Engineer: The target is a nucleotidyltransferase from Campylobacterota: MALEKKISDFQNALERLNEAFVKTKEHQNEEEYSFFRDSTIQRFEFTLEIAWKSIKTFLLEQDGIECRSPKACMRDFFSTGYIDEVGIGELLAMIDDRNLATHTYHEALADEIFEHISVYLVILQNIYNTIHTIATSDK
The starting minibinder is: NDEELEILKIIKEIVRKLIYSNRKIFDFLTKLSKKAKDEETKEILKKIMLAKVDIQFFLLDLQEEVFKEIEEAEEE

Predicted structure:
Amino acid sequence: MALEKKISDFQNALERLNEAFVKTKEHQNEEEYSFFRDSTIQRFEFTLEIAWKSIKTFLLEQDGIECRSPKACMRDFFSTGYIDEVGIGELLAMIDDRNLATHTYHEALADEIFEHISVYLVILQNIYNTIHTIATSDK
Amino acid sequence: NDEELEILKIIKEIVRKLIYSNRKIFDFLTKLSKKAKDEETKEILKKIMLAKVDIQFFLLDLQEEVFKEIEEAEEE
Repeated sequence: MALEKKISDFQNALERLNEAFVKTKEHQNEEEYSFFRDSTIQRFEFTLEIAWKSIKTFLLEQDGIECRSPKACMRDFFSTGYIDEVGIGELLAMIDDRNLATHTYHEALADEIFEHISVYLVILQNIYNTIHTIATSDK
Repeated sequence: NDEELEILKIIKEIVRKLIYSNRKIFDFLTKLSKKAKDEETKEILKKIMLAKVDIQFFLLDLQEEVFKEIEEAEEE
């Protein structure tokens, strides 16, 4: 119910983020590049928001663990063993990039965040796959 | 006071540098982890990476604490 909707929203967010990322790469040498890049970063921020809320719902339903912030939910996801040290390291980098984008957004920062999106997509996809697999295995 | 606020702002910049540095070291460790073939080497890298994860959690929490202290000092 609630988790199924979160899983669906997470999948849709990942698809839209990937579409924007790919389109931005295709237009890297064009005048409109910064619009595509900024759109990709906005979709990344949205996808990260959906991801930690999906983790929150998943941990509550699966393990009875309640977490109340992105960092707390990611810490609990790691502590419970659903993500390894590489994955949690990248999640922490995502939080830092999102927070910096909120406070000090400028061209150099936007380019740096964009360069990280390919790795972030892999990690976010793995989180989705973990949640989806476990949720569908528990009939 | 103004002197205490200036110290807090310096601490804020130090914490930002530590967060950035820790992330760069972690990224490098990730690359080394992919190249390592010996199990003992992999285990050493894993221990360092876990320590860096713990450090990053601490640094991000510390950054929030420092921001709060600066905000309180500026309201006085």

Analyst: All structures and outcomes here are computational predictions, with no experiment behind them.

Engineer: What does L60→I in the binder's second helix do?

Analyst: It gives a large predicted loss. L60 rests against target L92, whereas with isoleucine the complex cannot be modelled reliably. Branching next to the backbone may fit poorly here. The starting design remains the incumbent.

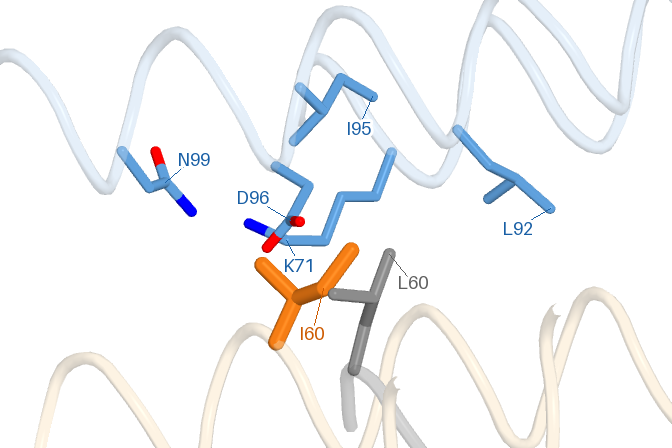
L60→I near target L92, I95 and D96, with the old side chain gray, the new one orange and target residues blue. Throughout, dashed lines are the polar contacts of just the one model drawn; some don't hold up in repeat predictions, and the text doesn't count them.

Engineer: And R16→K, in the first helix?

Analyst: It underperforms badly in silico and is dropped. R16 forms a salt bridge with target D96 and lies against L100, while the variant has no dependable placement. Lysine keeps the charge, so arginine's reach or broad hydrogen-bonding tip probably matters.

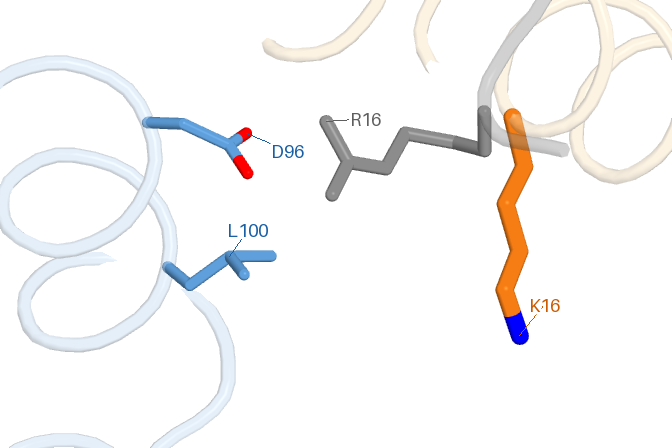
R16→K beside target D96 and L100.

Engineer: What about K12→M, on the same helix?

Analyst: That is a predicted gain, and it becomes the incumbent. Neither side chain keeps a contact with the target. Binder F67 picks up target T104 and binder R23 leaves A93, but these shifts don't clearly explain the result.

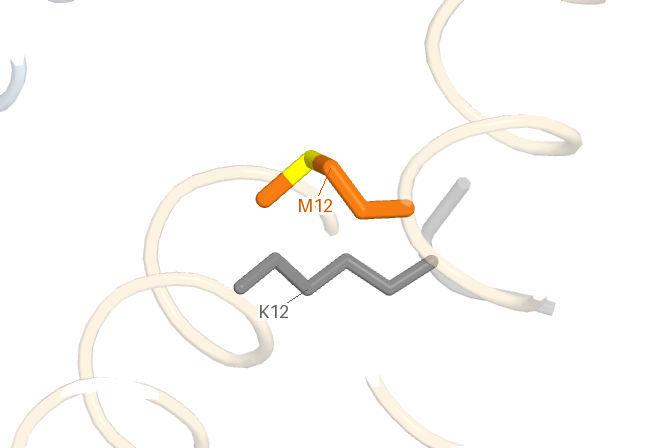
K12→M, with no target residue close enough to draw.

Engineer: How do R23→Y and L50→F fare together?

Analyst: The pair is predicted to be deleterious, so neither stays. In the incumbent, R23 bridges to target E90. Tyrosine trades that for contact with L92 and A93, including a hydrogen bond to the L92 backbone. On the second helix, F50 retains target F78 but loses S79. The missing charge is a plausible cause, though the changes can't be separated.

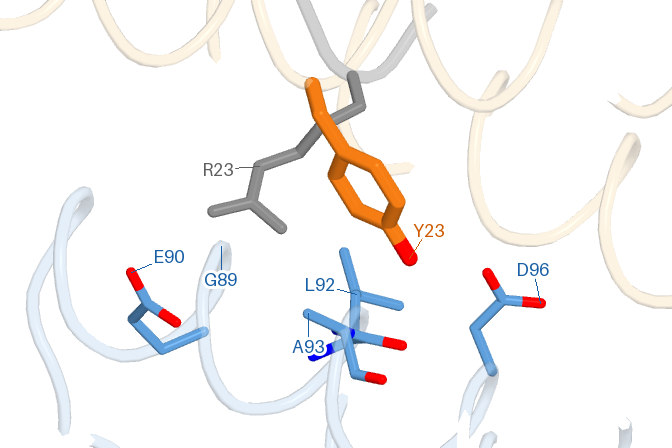
R23→Y among target E90, L92 and A93.

Engineer: What happens with Q63→R, on the second helix?

Analyst: A large predicted loss, and the incumbent stands. Glutamine's hydrogen bond to target D96 becomes a salt bridge, with added contact to L100. However, binder R16 loses those same partners, suggesting that the arginines compete for one site.

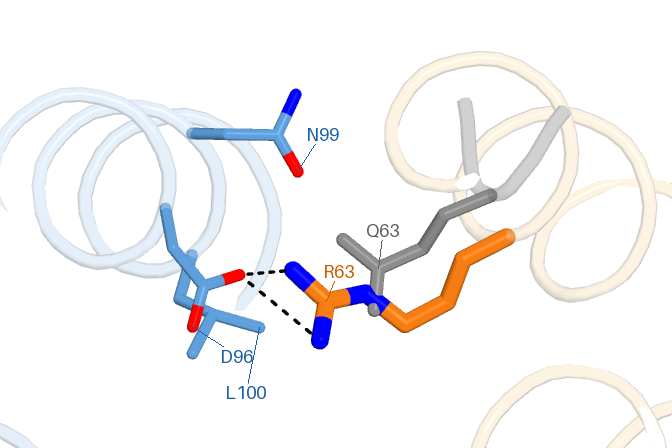
Q63→R near target D96, N99 and L100.

Engineer: And F67→Y, a turn further along?

Analyst: It underperforms in silico and is set aside. F67 touches target L100, H103 and T104; tyrosine loses L100. The added hydroxyl finds no hydrogen-bond partner and may shift the ring off the leucine.

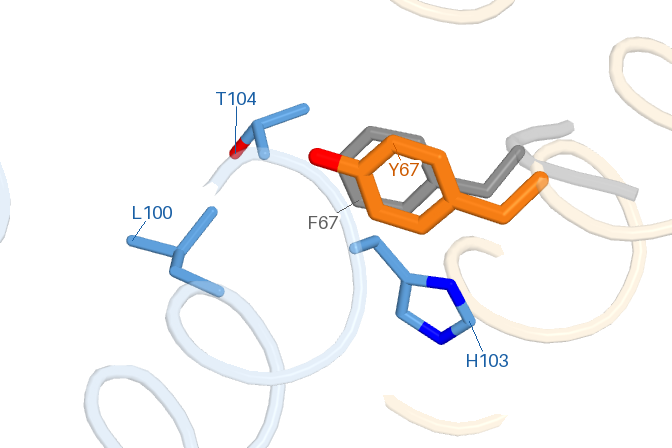
F67→Y beside target L100, H103 and T104.

Engineer: What does F26→Q do in the first helix?

Analyst: It is predicted to be beneficial and is carried forward. The ring lies against target E85, I88 and G89. Glutamine keeps G89 and hydrogen-bonds to E90 and the V86 backbone, while binder R23 gains salt bridges to target D96 and D97. These polar links may outweigh the lost packing.

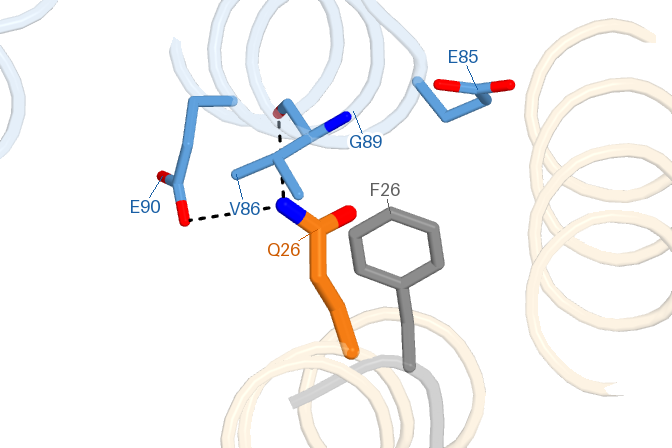
F26→Q near target V86, G89 and E90, with the old binder laid onto the new pose.

Engineer: Suppose R23→Q, Q26→Y, Q56→D and L60→H come together?

Analyst: The predicted loss is large, with no trustworthy complex, so all are discarded. The variant removes the R23 charge, the Q26 amide and the leucine against target L92. It also replaces Q56, which hydrogen-bonds to the target's G89 backbone, with an acid that D96 could repel. No single change can be blamed.

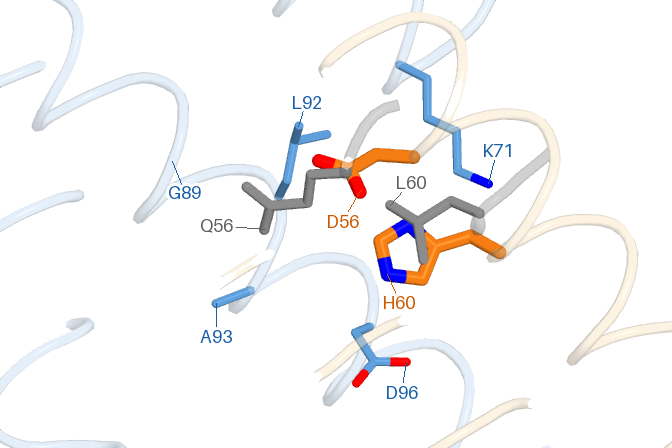
L60→H and Q56→D near target K71, G89, L92 and D96.

Engineer: What about R23→E, K46→R, L50→Q and Q56→N?

Analyst: This set underperforms severely in silico, and its placement is uncertain. Glutamate would face the target acids D96 and D97, a likely source of repulsion. Yet the other changes alter the residues touching target E85, F78 and L92, so the cause stays unresolved. The incumbent holds.

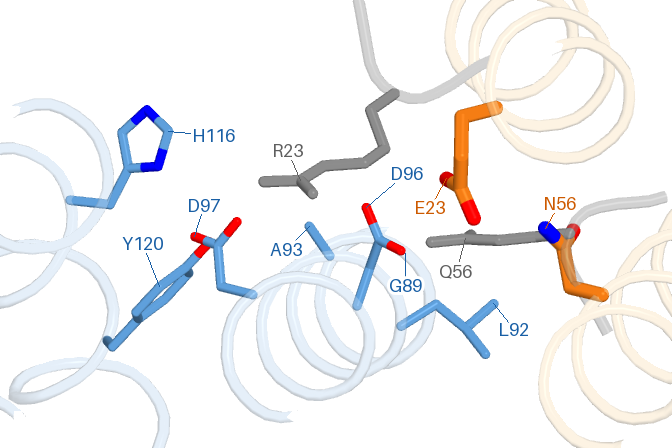
R23→E and Q56→N near target L92, D96, D97 and H116.

Engineer: How about Q56→M with F57→I, both in the second helix?

Analyst: Together they outperform the incumbent in silico and replace it. M56 gives up target G89 but stays on L92, a natural partner for a nonpolar chain. I57 keeps R75 and L92 while losing K71 and I88. Elsewhere, binder D54 bridges to target R75, binder L60 reaches I95, and binder E64 hydrogen-bonds to H103. The benefit may come partly from this resettling.

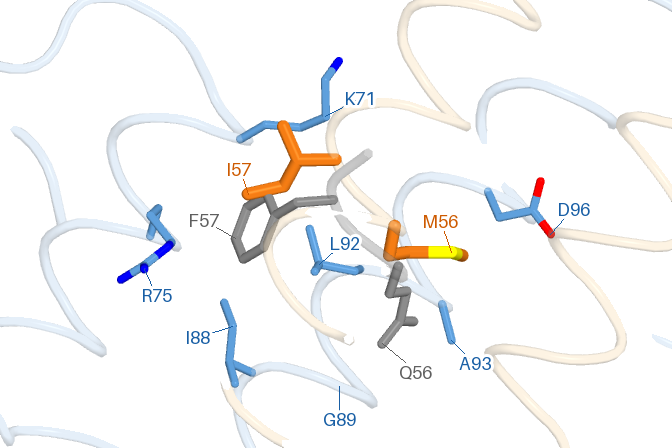
F57→I and Q56→M near target R75, I88 and L92.

Engineer: And V53→F, on that helix?

Analyst: It is predicted to be strongly deleterious and isn't kept. Valine touches target I88, and phenylalanine adds R75 and L92, but binder Q26 loses its hydrogen bond to target E90. The ring may be too bulky, disturbing the fit despite touching more.

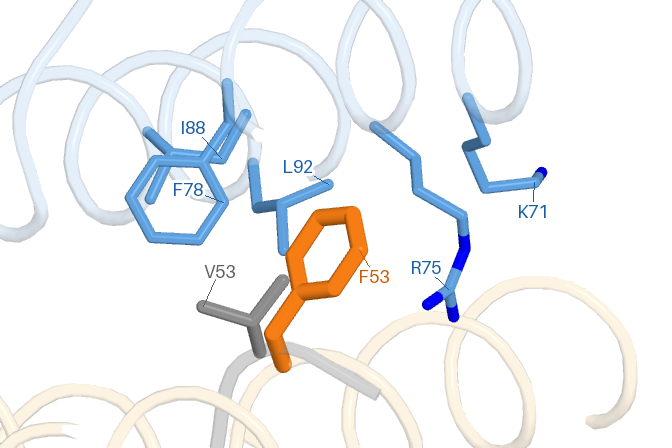
V53→F among target R75, I88 and L92.

Engineer: What comes of Q26→F, D27→R, D54→A and Q63→R?

Analyst: A predicted gain, and the whole set enters the incumbent. F26 trades hydrogen bonds for packing against target V86 and G89. R27 reaches H116 and bridges to E90, where aspartate has no lasting contact, while A54 gives up the R75 bridge. R63 pairs with target D96 and touches N99, again at the expense of binder R16. That swap is evidently tolerable in this company. A positive charge facing E90 may help, but it isn't tested alone.

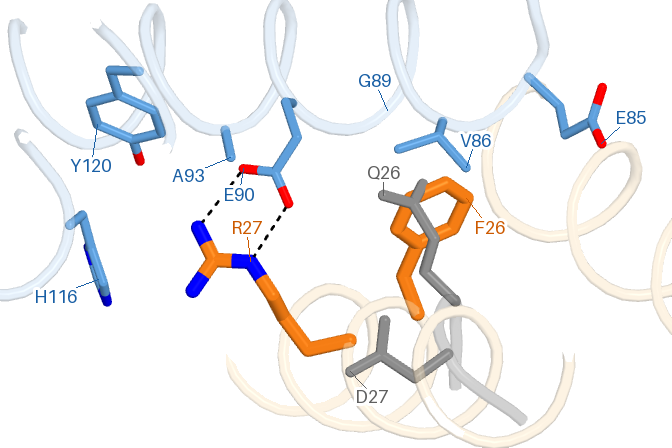
Q26→F and D27→R near target V86, G89, E90 and H116.

Engineer: What about I19→V, R23→M, L60→F and D61→K?

Analyst: They bring a large predicted loss, leaving the incumbent in place. Binder position 19 only grazes target D96 either way, and F60 keeps K71 and L92 while adding D96. M23, though, forfeits the bridges to D96 and D97 and the hydrogen bond to Y120, and K61 loses the bridge to target K71. The broken charge pairs are the likeliest explanation.

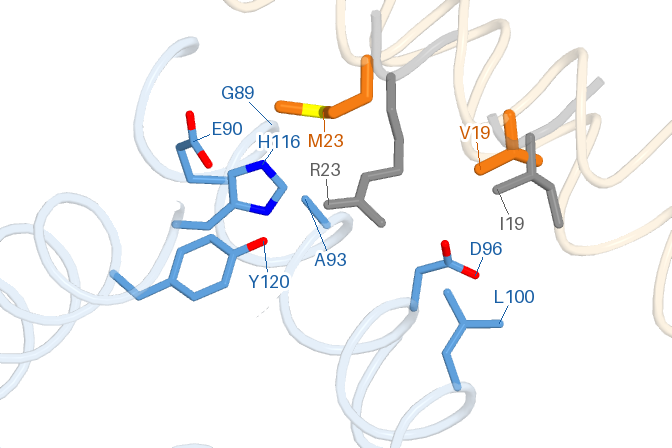
R23→M and I19→V near target A93, D96 and Y120.

Engineer: And R23→W, K46→I, V53→H and D61→E?

Analyst: The combination is predicted to be highly deleterious and is dropped, with no credible binding mode to inspect. It removes the arginine facing target D96 and D97, puts a larger, polar ring by I88, and alters the partners of E85 and K71. Any of these could contribute.

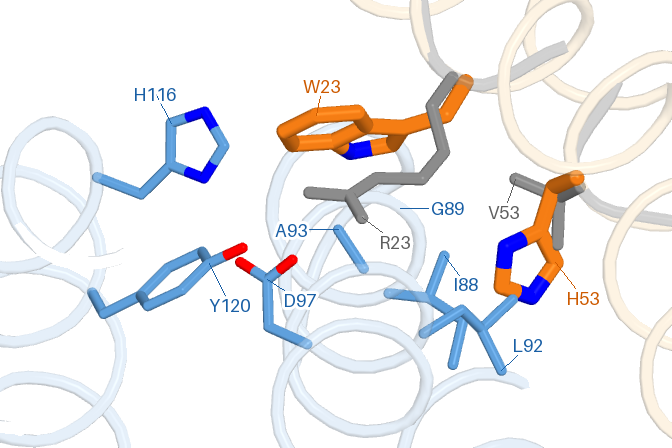
R23→W and V53→H near target I88, A93 and D97, with the variant laid onto the earlier design's pose.

Engineer: What does F67→Y do on the current incumbent?

Analyst: It is predicted to be neutral and isn't adopted. Neither ring engages the target consistently now, which may be why the hydroxyl no longer carries a cost.

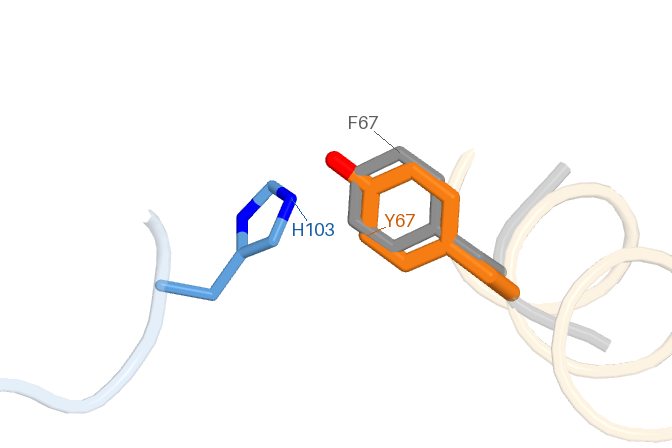
F67→Y near target H103.

Engineer: And D38→S together with F67→Y?

Analyst: There is essentially no predicted difference, so the incumbent stays. Binder residue 38 sits in a loop, and neither position holds a target contact before or after.

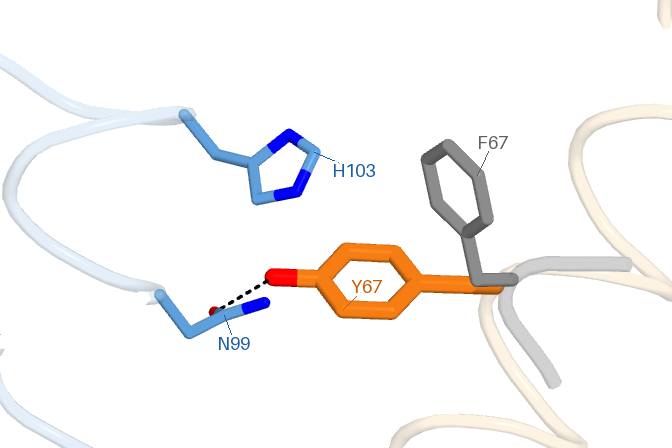
F67→Y near target N99 and H103.

Engineer: How do I57→F and R63→Y fare?

Analyst: The variant outperforms in silico and becomes the incumbent. F57 regains target K71 and I88 alongside R75 and L92. Y63 leaves D96, lying against N99 and H103 and hydrogen-bonding to the histidine. Binder R16 recovers target D96 and L100, and binder L60 regains I95. Better coverage and an end to the arginine competition could both contribute.

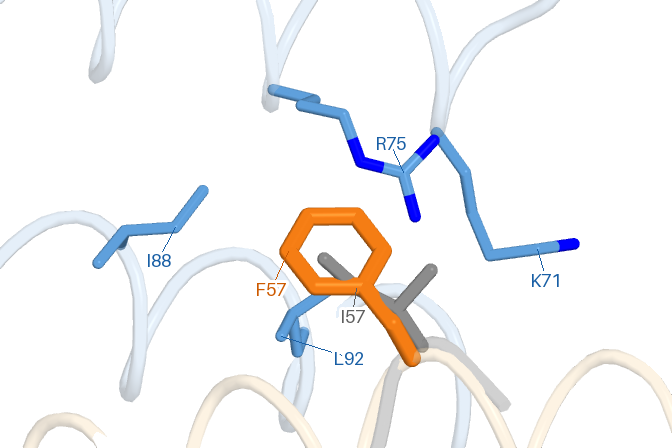
I57→F among target K71, R75, I88 and L92.

Engineer: Which design is best overall?

Analyst: That one, a large predicted gain over the start, with a confidently modelled interface. Its net changes are K12→M, D27→R, D54→A, Q56→M and Q63→Y.
Its sequence is: NDEELEILKIIMEIVRKLIYSNRKIFRFLTKLSKKAKDEETKEILKKIMLAKVAIMFFLLDLYEEVFKEIEEAEEE

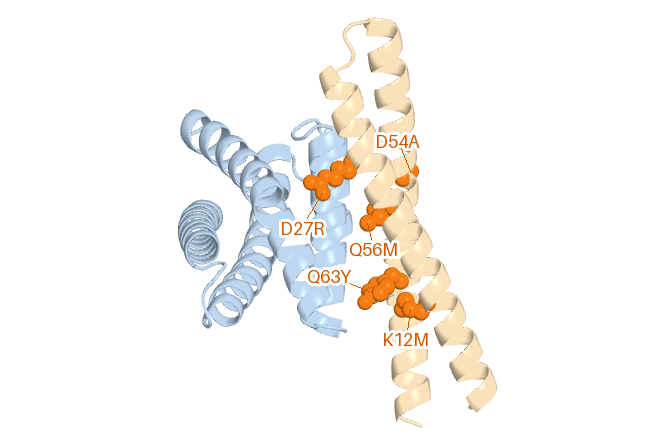
The final complex, with the target pale blue, the binder pale orange and side chains differing from the start as orange spheres.

Engineer: So what does this target want from a binder?

Analyst: The predictions favor arginines at binder positions 16 and 23, facing the target's acidic D96 and D97, with R23 also hydrogen-bonding to H116 and Y120. Lysine at 16 fares poorly, as does every variant replacing R23, although those all carry other changes. Binder D61 and E64 supply the opposite charge for target K71.

They also favor a closely fitted nonpolar face, with binder L50, V53, M56, F57 and L60 covering target F78, I88, L92 and I95. Binder position 26 accepts phenylalanine or glutamine by target V86 and G89, and tyrosine at 63 engages H103 while leaving D96 to R16.

They disfavor isoleucine at 60, a bulky ring at 53, and changes that break the charge pairs. Arginine at 63 and tyrosine at 67 depend on their surroundings, and extra contacts alone don't ensure a predicted gain.